Student: Which surface of the target, a phage ABA sandwich domain-containing protein, does this nanobody cover?

Target: MPTQLYSMIMRDGSRHFGGLPQTRLWYDIRDHTEKLAGAKLTGFVTDHVTEAWIDFEYRGYKFSINDQYGEYWFFVEDPTCPDEILAQVLAHYSLLLEGERDGQ

Starting nanobody: QVQLVESGGGSVQAGGSLRLSCAASGSLDDNAAMGWYRQAPGKQRELVAAIIGVDYTNYADFVKGRFTISRDNAKNTVYLQMNSLKPEDTAVYYCKATESFIRERASEYSYWGQGTQVTVSS

Predicted starting complex, target first:
Amino acid sequence: MPTQLYSMIMRDGSRHFGGLPQTRLWYDIRDHTEKLAGAKLTGFVTDHVTEAWIDFEYRGYKFSINDQYGEYWFFVEDPTCPDEILAQVLAHYSLLLEGERDGQ
Amino acid sequence: QVQLVESGGGSVQAGGSLRLSCAASGSLDDNAAMGWYRQAPGKQRELVAAIIGVDYTNYADFVKGRFTISRDNAKNTVYLQMNSLKPEDTAVYYCKATESFIRERASEYSYWGQGTQVTVSS
């Protein structure tokens, strides 16, 4: 499972560090956040149609996930967050999103 | 403020082709994400295809191989070439665009067109 971190800095100073395919609905992503040991879900907002935003805290850093254009995009508010922590977050969600599945 | 105008919808028989266009008015940079969604009556709006940045494309599983998304940055226009159309493709097709480098909730930085009807008869 390849885990490559992006170093893209957003207009608000946060870092976009990864993207994963949208193979599951937002509700599965929200629930999976609570399975990451030490993570705390801090926000979930959706229009129940095409967009959702998930906020959580992990290891003292604030993270966001939104869905854009068929992917879940991962952000950390503090761009100095160590890459090790970013990789842990992506690996956690990759188990859900890039795991084995039947065709859709 | 950006406005998106879709065109190219219409009625075709199954097996036919249509090419949708979505022209953006206003300032979108060349790295903006653009894409097509569709909504059939009584169903949720779903992604069809997206083009992000220069050459990254993403297709929903149900349309891969039949549709091709492309972009003409000089015209701020995205296209959806739809081939081998099926009655199940009948829907209103919406264009979406999102400004580059945005993390916050996208409603202020994402734009939707008003939609164009595609009808595929058997």

Tutor: It covers several strands and their neighboring loops. With each chain numbered sequentially, target Tyr69 sits among binder Ala33, Tyr37, Leu47, Ala50, Lys96 and Thr98, while CDR3 also reaches target Met10, Arg11, Asp12 and Trp53. All structures and outcomes here are a model's predictions, plausible but unverified by measurement.

Student: Does Thr98→Tyr/Arg103→Ile in the nanobody strengthen or weaken the complex?

Tutor: It is predicted to weaken it. In CDR3, Thr98 hydrogen-bonds to target Tyr69 and Arg103 rests against target Asp12. The variant has no reliable placement, so its contacts are unknown. The start remains the incumbent, the best design so far and the basis for the next round.

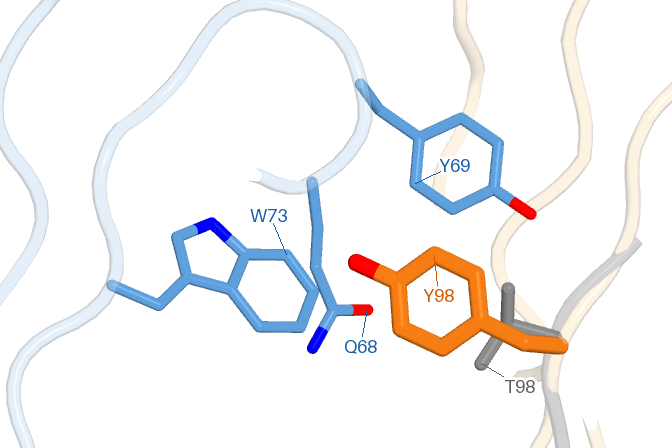
Thr98→Tyr is overlaid on the earlier pose, old side chain gray, new orange, and target Gln68, Tyr69 and Trp73 blue. Throughout, dashed lines are the polar contacts of just the one model drawn; a bond that most other predictions lack is treated as absent in the text.

Student: How does Ile52→Tyr/Tyr56→Thr/Thr98→Ile/Ser107→Ala compare with the incumbent?

Tutor: Its predicted affinity falls short. In CDR2, Ile52 touches target Trp73 and Tyr56 hydrogen-bonds to target Glu71. The new pose is uncertain, but threonine has less reach than tyrosine, and isoleucine lacks Thr98's hydroxyl.

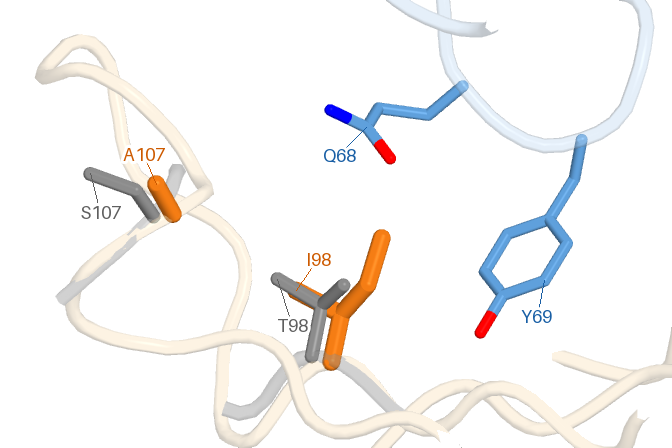
Thr98→Ile/Ser107→Ala is shown with target Gln68 and Tyr69.

Student: Imagine changing only Asp29→Trp/Ala33→Ile/Gly35→Glu. How would affinity compare?

Tutor: Lower, by prediction, with no dependable pose. In CDR1, Asp29 grazes target Arg11, while Ala33 and, more faintly, Gly35 meet target Tyr69. A charged glutamate might be hard to accommodate there.

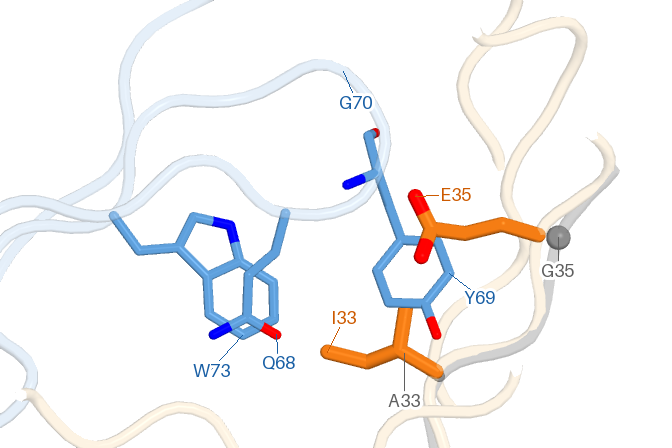
Ala33→Ile/Gly35→Glu is overlaid on the earlier pose near target Tyr69 and Trp73.

Student: Would Gly35→Pro/Ser100→Asp/Ile102→Trp be a step backward?

Tutor: Yes, predicted binding worsens. The original residues only brush the target, at Tyr69, Arg11, and Met10 and Phe75 respectively. Without a trustworthy new pose, contacts don't explain the loss.

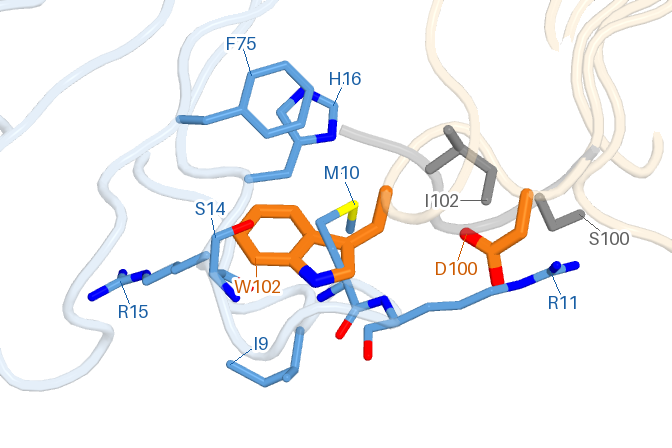
Ser100→Asp/Ile102→Trp is overlaid on the earlier pose near target Met10, Arg11 and Phe75.

Student: Say what Ala33→Ile/Thr98→Gln/Glu99→Tyr/Arg103→Val does to the interaction.

Tutor: It loosens the modelled interaction, leaving the pose unresolved. Tyrosine cannot keep the salt bridge from CDR3's Glu99 to target Arg11, and both Ala33 and Thr98 border target Tyr69, so several causes are possible.

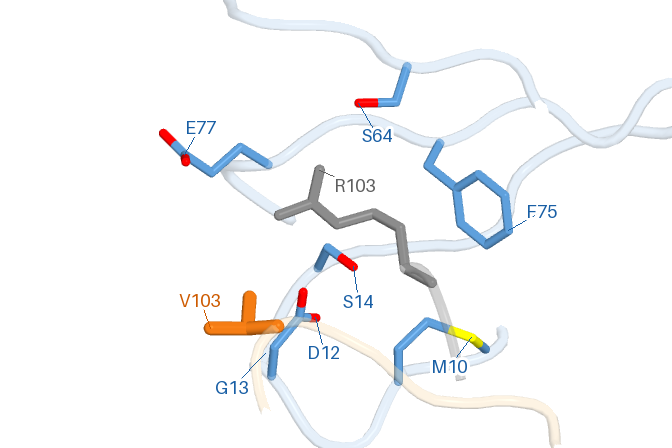
Arg103→Val is overlaid on the earlier pose near target Asp12, Ser14 and Glu77.

Student: Does Gly35→Ser/Tyr56→Phe/Glu104→Leu/Tyr109→Trp strengthen or weaken the complex?

Tutor: It weakens the computed complex, and no clear pose emerges. Phenylalanine lacks the hydroxyl Tyr56 can offer target Glu71. The other replaced residues only skim target Tyr69, Trp53 and Arg11.

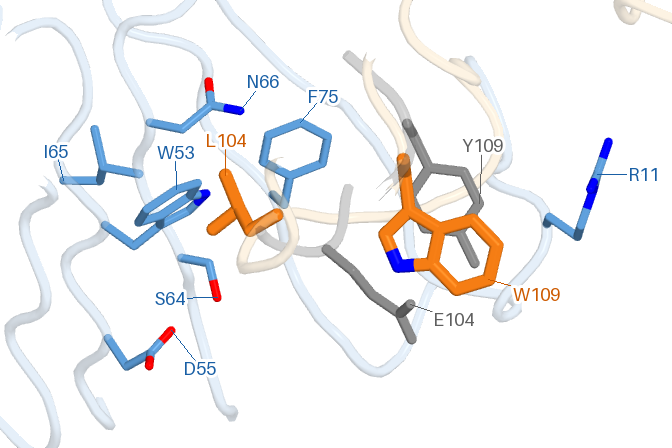
Glu104→Leu/Tyr109→Trp is shown with target Arg11 and Trp53.

Student: I would like to know how Lys96→Met/Arg105→Trp compares with the incumbent.

Tutor: It falls short in predicted affinity. In CDR3, Lys96 lies against target Tyr69 and Arg105 against target Trp53. Losing positive charge near an acidic surface may matter, though the variant cannot be placed reliably.

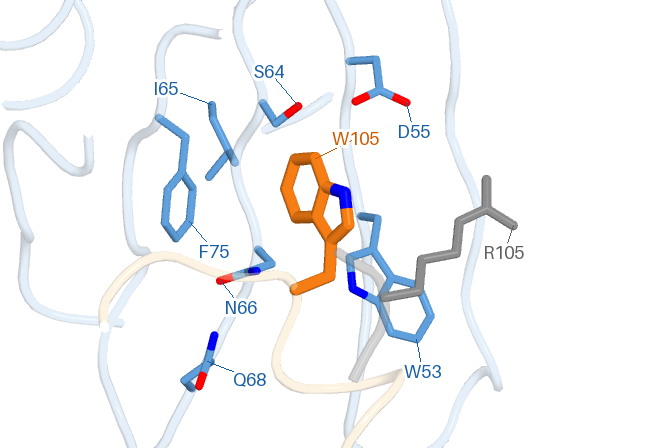
Arg105→Trp is overlaid on the earlier pose near target Trp53 and Asp55.

Student: Suppose the only difference is Ser100→Asp/Phe101→Leu/Arg103→Lys/Arg105→Lys. How would affinity compare?

Tutor: Lower affinity is expected, and the pose is doubtful. Phe101 touches target Met10, and the arginines meet target Asp12 and Trp53. Leucine stays hydrophobic and lysine positive, but both give up flat groups that may aid packing.

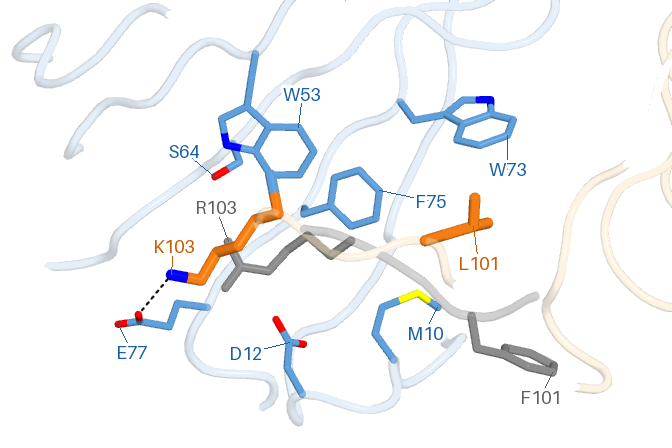
Phe101→Leu/Arg103→Lys is shown with target Met10, Asp12 and Trp53.

Student: Would Asp29→Tyr/Ala33→Tyr/Ile102→Thr be a step backward?

Tutor: No, a predicted step forward, and the new incumbent. Where Asp29 hardly reaches the target, Tyr29 lies along its Met10 and Arg11 and hydrogen-bonds to its backbone at Ile9 and Met10. Binder Tyr33 extends beyond target Tyr69 to Met8, Met10, Trp73 and His16, hydrogen-bonding to that histidine. Binder Thr102 makes little contact, and Tyr56 stops packing against target Glu71. Broader CDR1 coverage probably helps, but no substitution is isolated.

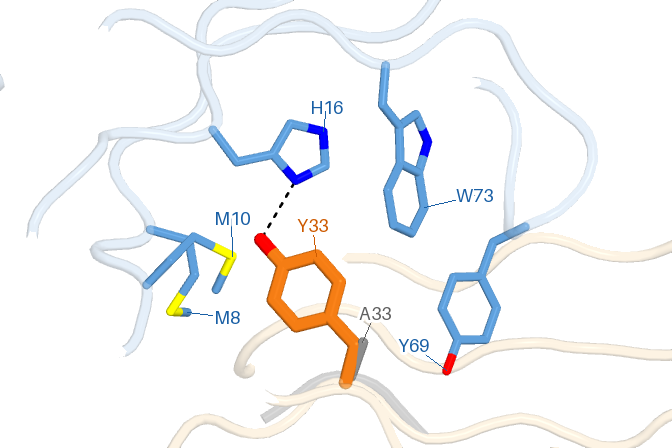
Ala33→Tyr is shown with target Met8, His16 and Tyr69, the old binder overlaid on the new pose.

Student: Say what Thr98→Val/Ala106→Gly does to the interaction.

Tutor: It loosens it in the model, with no settled pose. Valine mimics Thr98's shape but lacks a hydroxyl for target Tyr69, while glycine removes the methyl of Ala106, which touches target Trp53. Either could contribute.

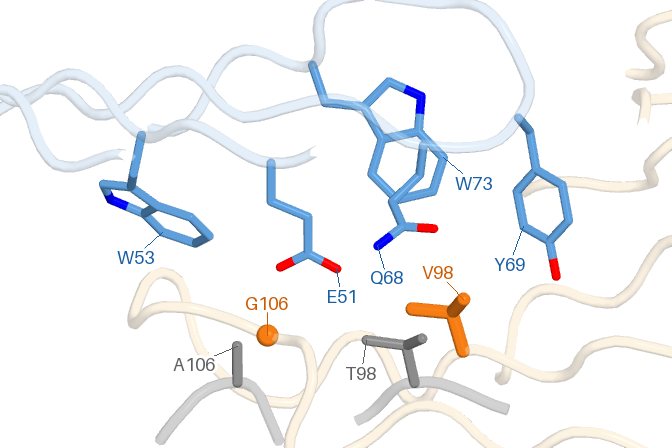
Thr98→Val/Ala106→Gly is shown with target Trp53 and Tyr69.

Student: Does Tyr56→Phe/Asn58→Arg/Lys96→Met strengthen or weaken the complex?

Tutor: It is predicted to weaken it greatly. Tyr56 now only grazes target Tyr6, but Asn58 in CDR2 hydrogen-bonds to target Tyr69's backbone, and Lys96 to target Gln68. Those bonds may be lost, although the new arrangement is uncertain.

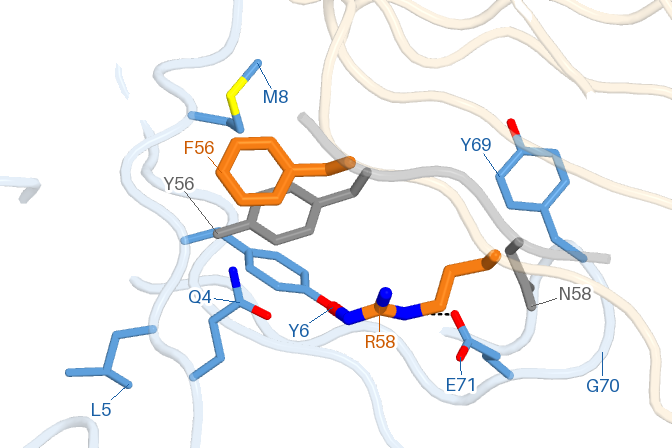
Tyr56→Phe/Asn58→Arg is shown with target Tyr6, Tyr69 and Glu71.

Student: How does Tyr33→Ala/Tyr56→Arg/Ser100→Ala/Arg105→Ser compare with the incumbent?

Tutor: It outperforms it in predicted affinity and takes its place. Ala33 retains only target Tyr69 and Trp73, but the long Arg56 lies against target Tyr6 and His16, taking over the hydrogen bond to that histidine. Likewise, Ala100 touches target Asp12 without serine's hydrogen bond, while Ser105, replacing an arginine with no steady contact, supplies one. Binder Asn31 also gains a bond to target Ile9's backbone, and Ile52 reaches target Met8. These gains seem to outweigh the lost ring.

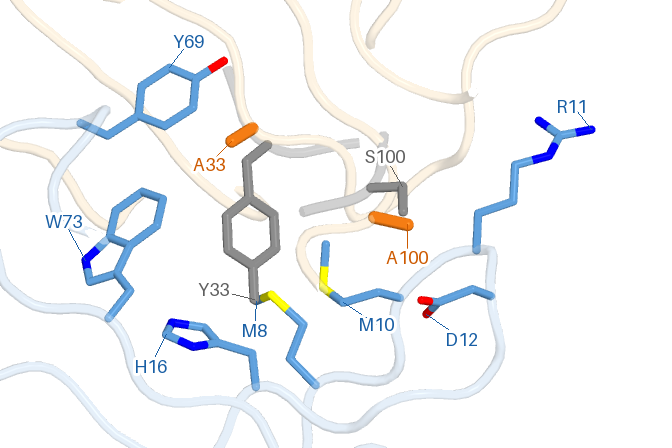
Tyr33→Ala/Ser100→Ala is shown with target Asp12, His16, Tyr69 and Trp73.

Student: Imagine Tyr29→Asp/Ala100→Gly/Thr102→Ile/Ala106→Pro on that design. How would affinity compare?

Tutor: It is computed to be lower. Asp29 gives up tyrosine's bond to target Ile9 and most of its packing, while Gly100 and Ser105 lose their hold on target Asp12. Ile102 gains contact with target Ser14, Phe75 and Glu77, apparently too little to compensate. Pro106 still meets target Trp53.

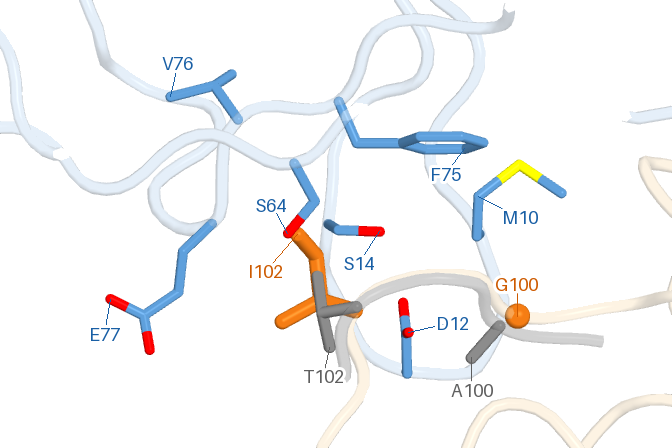
Ala100→Gly/Thr102→Ile is shown with target Asp12, Ser14 and Phe75.

Student: Would Thr102→Met/Ser110→Thr be a step backward?

Tutor: No, predicted binding improves, and both substitutions carry forward. Met102 trades threonine's hydrogen bond to target Asp12 for packing across target Ser14, Ser64, Phe75 and Glu77. Binder position 110 has no steady contact either way, so the long, flexible methionine is the likelier cause, though it is not tested alone.

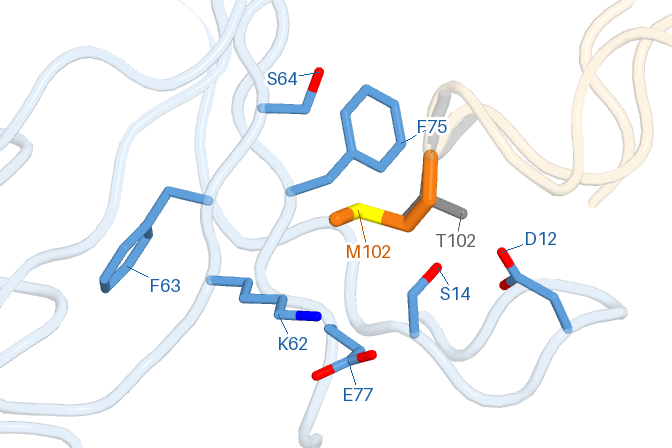
Thr102→Met is shown with target Ser14, Ser64, Phe75 and Glu77.

Student: Say what Gly53→Ala/Lys96→Ile/Phe101→Thr/Ala106→Arg does to the interaction.

Tutor: It sharply loosens the modelled interaction. Ile96 still touches target Tyr69 but loses lysine's salt bridge to target Glu51 and bond to Gln68. The small Thr101 gives up phenylalanine's packing among target Met10, Tyr69, Trp73 and Phe75. Arg106 leaves target Trp53, and Ala53 has no steady partner. These losses probably add up.

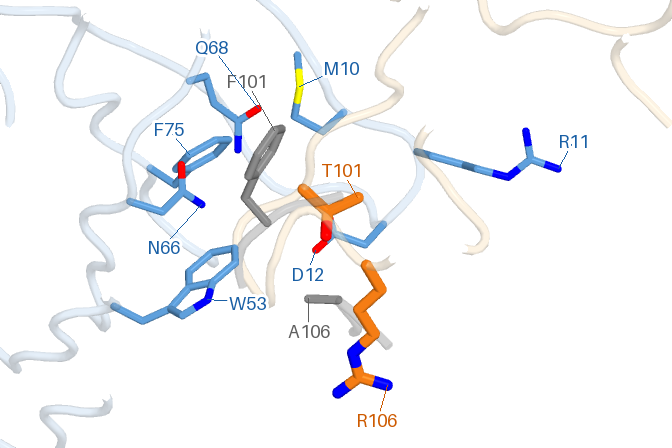
Phe101→Thr/Ala106→Arg is shown with target Met10, Trp53, Asn66 and Phe75.

Student: Does Leu28→Ile/Asn31→Tyr/Thr98→Ser/Arg103→Glu strengthen or weaken the complex?

Tutor: It weakens it greatly, by prediction. Arg103 lies against target Val45 and Trp53 and forms a salt bridge with Asp55; glutamate puts a like charge beside that aspartate, probably repelling it. Tyr31 also loses asparagine's bond to target Ile9, while binder Ile28 and Ser98 keep the earlier contacts.

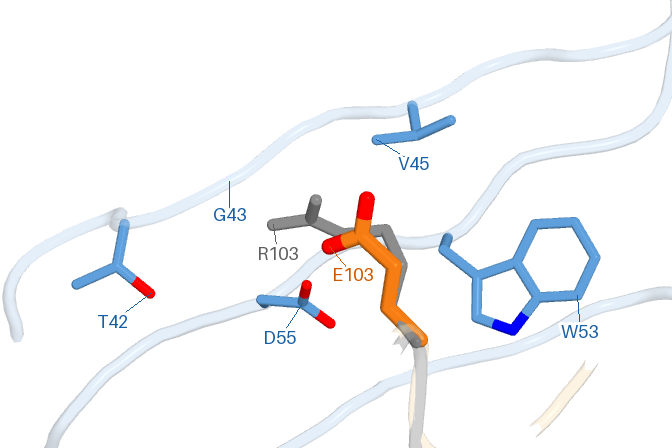
Arg103→Glu is shown with target Val45, Trp53 and Asp55.

Student: How does Asn31→Tyr/Ile52→Leu/Ala97→Val/Arg103→Tyr compare with the incumbent?

Tutor: Its computed affinity falls short. Tyr103 keeps the packing against target Val45 and Trp53 but not the salt bridge. Tyr31 again loses its bond, Leu52 loses target Met8, and Val97 remains marginal. The milder drop than in the previous round fits target Asp55 tolerating a neutral neighbor better than an acidic one, though other substitutions differ.

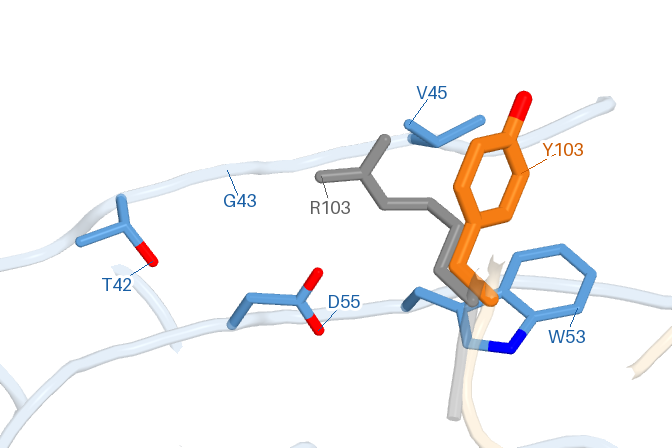
Arg103→Tyr is shown with target Val45, Trp53 and Asp55.

Student: Picture a version differing only by Ile52→Phe/Asn58→Glu/Glu99→Tyr/Ala100→Lys. How would affinity compare?

Tutor: Far lower, the model predicts, with no credible pose. Tyrosine cannot replace Glu99's salt bridge with target Arg11. The other substitutions may disturb contacts with target Met8, Trp73, Tyr69 and Asp12, so the cause remains open.

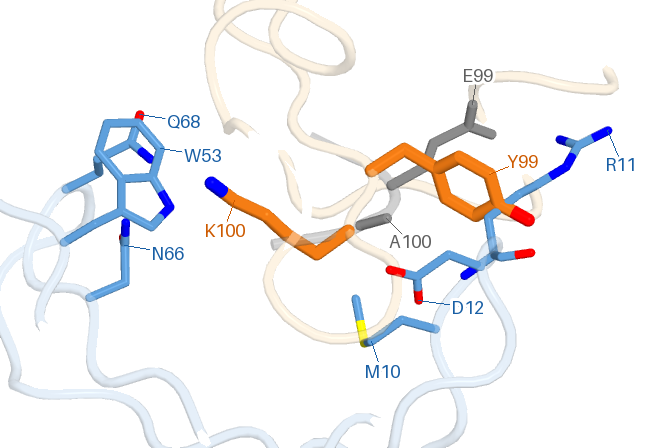
Glu99→Tyr/Ala100→Lys is overlaid on the earlier pose near target Arg11 and Asp12.

Student: Would Tyr29→Phe/Met34→Gln/Asn58→Asp/Phe101→Trp be a step backward?

Tutor: Yes, predicted binding worsens greatly. Trp101 keeps phenylalanine's partners, and Gln34, like methionine, only brushes target Tyr69. However, Phe29 retains its packing without the bond to target Ile9's backbone, and Asp58 loses the bond to target Tyr69's backbone. Both substitutions remove a hydrogen-bond donor, which may explain the drop.

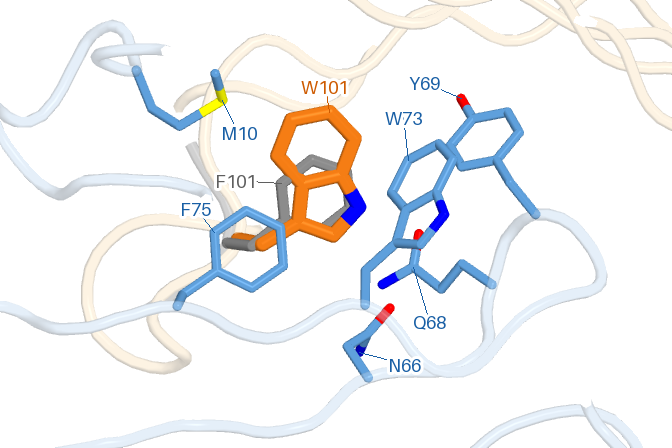
Phe101→Trp is shown with target Met10, Tyr69, Trp73 and Phe75.

Student: Which design is best overall?

Tutor: The incumbent from round fourteen, which differs from the start by Asp29→Tyr/Tyr56→Arg/Ser100→Ala/Ile102→Met/Arg105→Ser/Ser110→Thr. Its predicted binding is far better, with moderate confidence in the interface.

Its sequence: QVQLVESGGGSVQAGGSLRLSCAASGSLYDNAAMGWYRQAPGKQRELVAAIIGVDRTNYADFVKGRFTISRDNAKNTVYLQMNSLKPEDTAVYYCKATEAFMRESASEYTYWGQGTQVTVSS

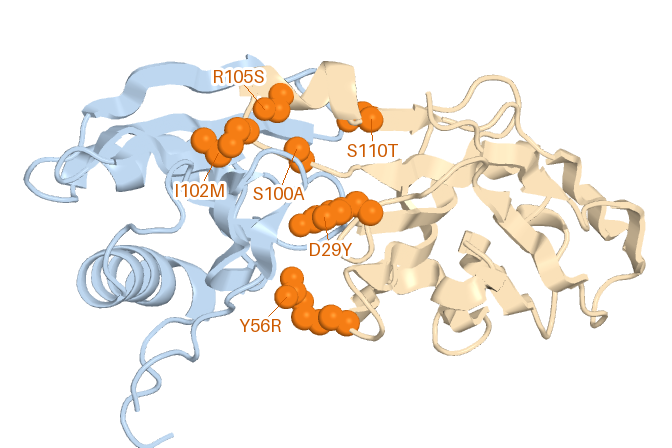
The whole final complex shows the target pale blue, the binder pale orange, and side chains differing from the start as orange spheres.

Student: What does this target want from a binder?

Tutor: Because the substitutions come in groups, each preference is an inference. The predictions favor surrounding target Tyr69, with hydrogen bonds from binder Asn58 and Thr98 and an aromatic ring at 101 that also reaches target Met10, Trp73 and Phe75. They favor donors for target Ile9's backbone, as binder Tyr29 and Asn31 provide, and a long polar side chain at 56 for target His16.

In CDR3, they favor matched charges: binder Lys96, Glu99 and Arg103 opposite target Glu51, Arg11 and Asp55 respectively. A flexible hydrophobic residue at 102 appears to suit the patch around target Phe75, with the binder's small Ala100 and Ser105 beside target Asp12. The predictions argue against an acid at 103, a small side chain at 101, and look-alike substitutions that keep a shape while discarding a hydrogen bond.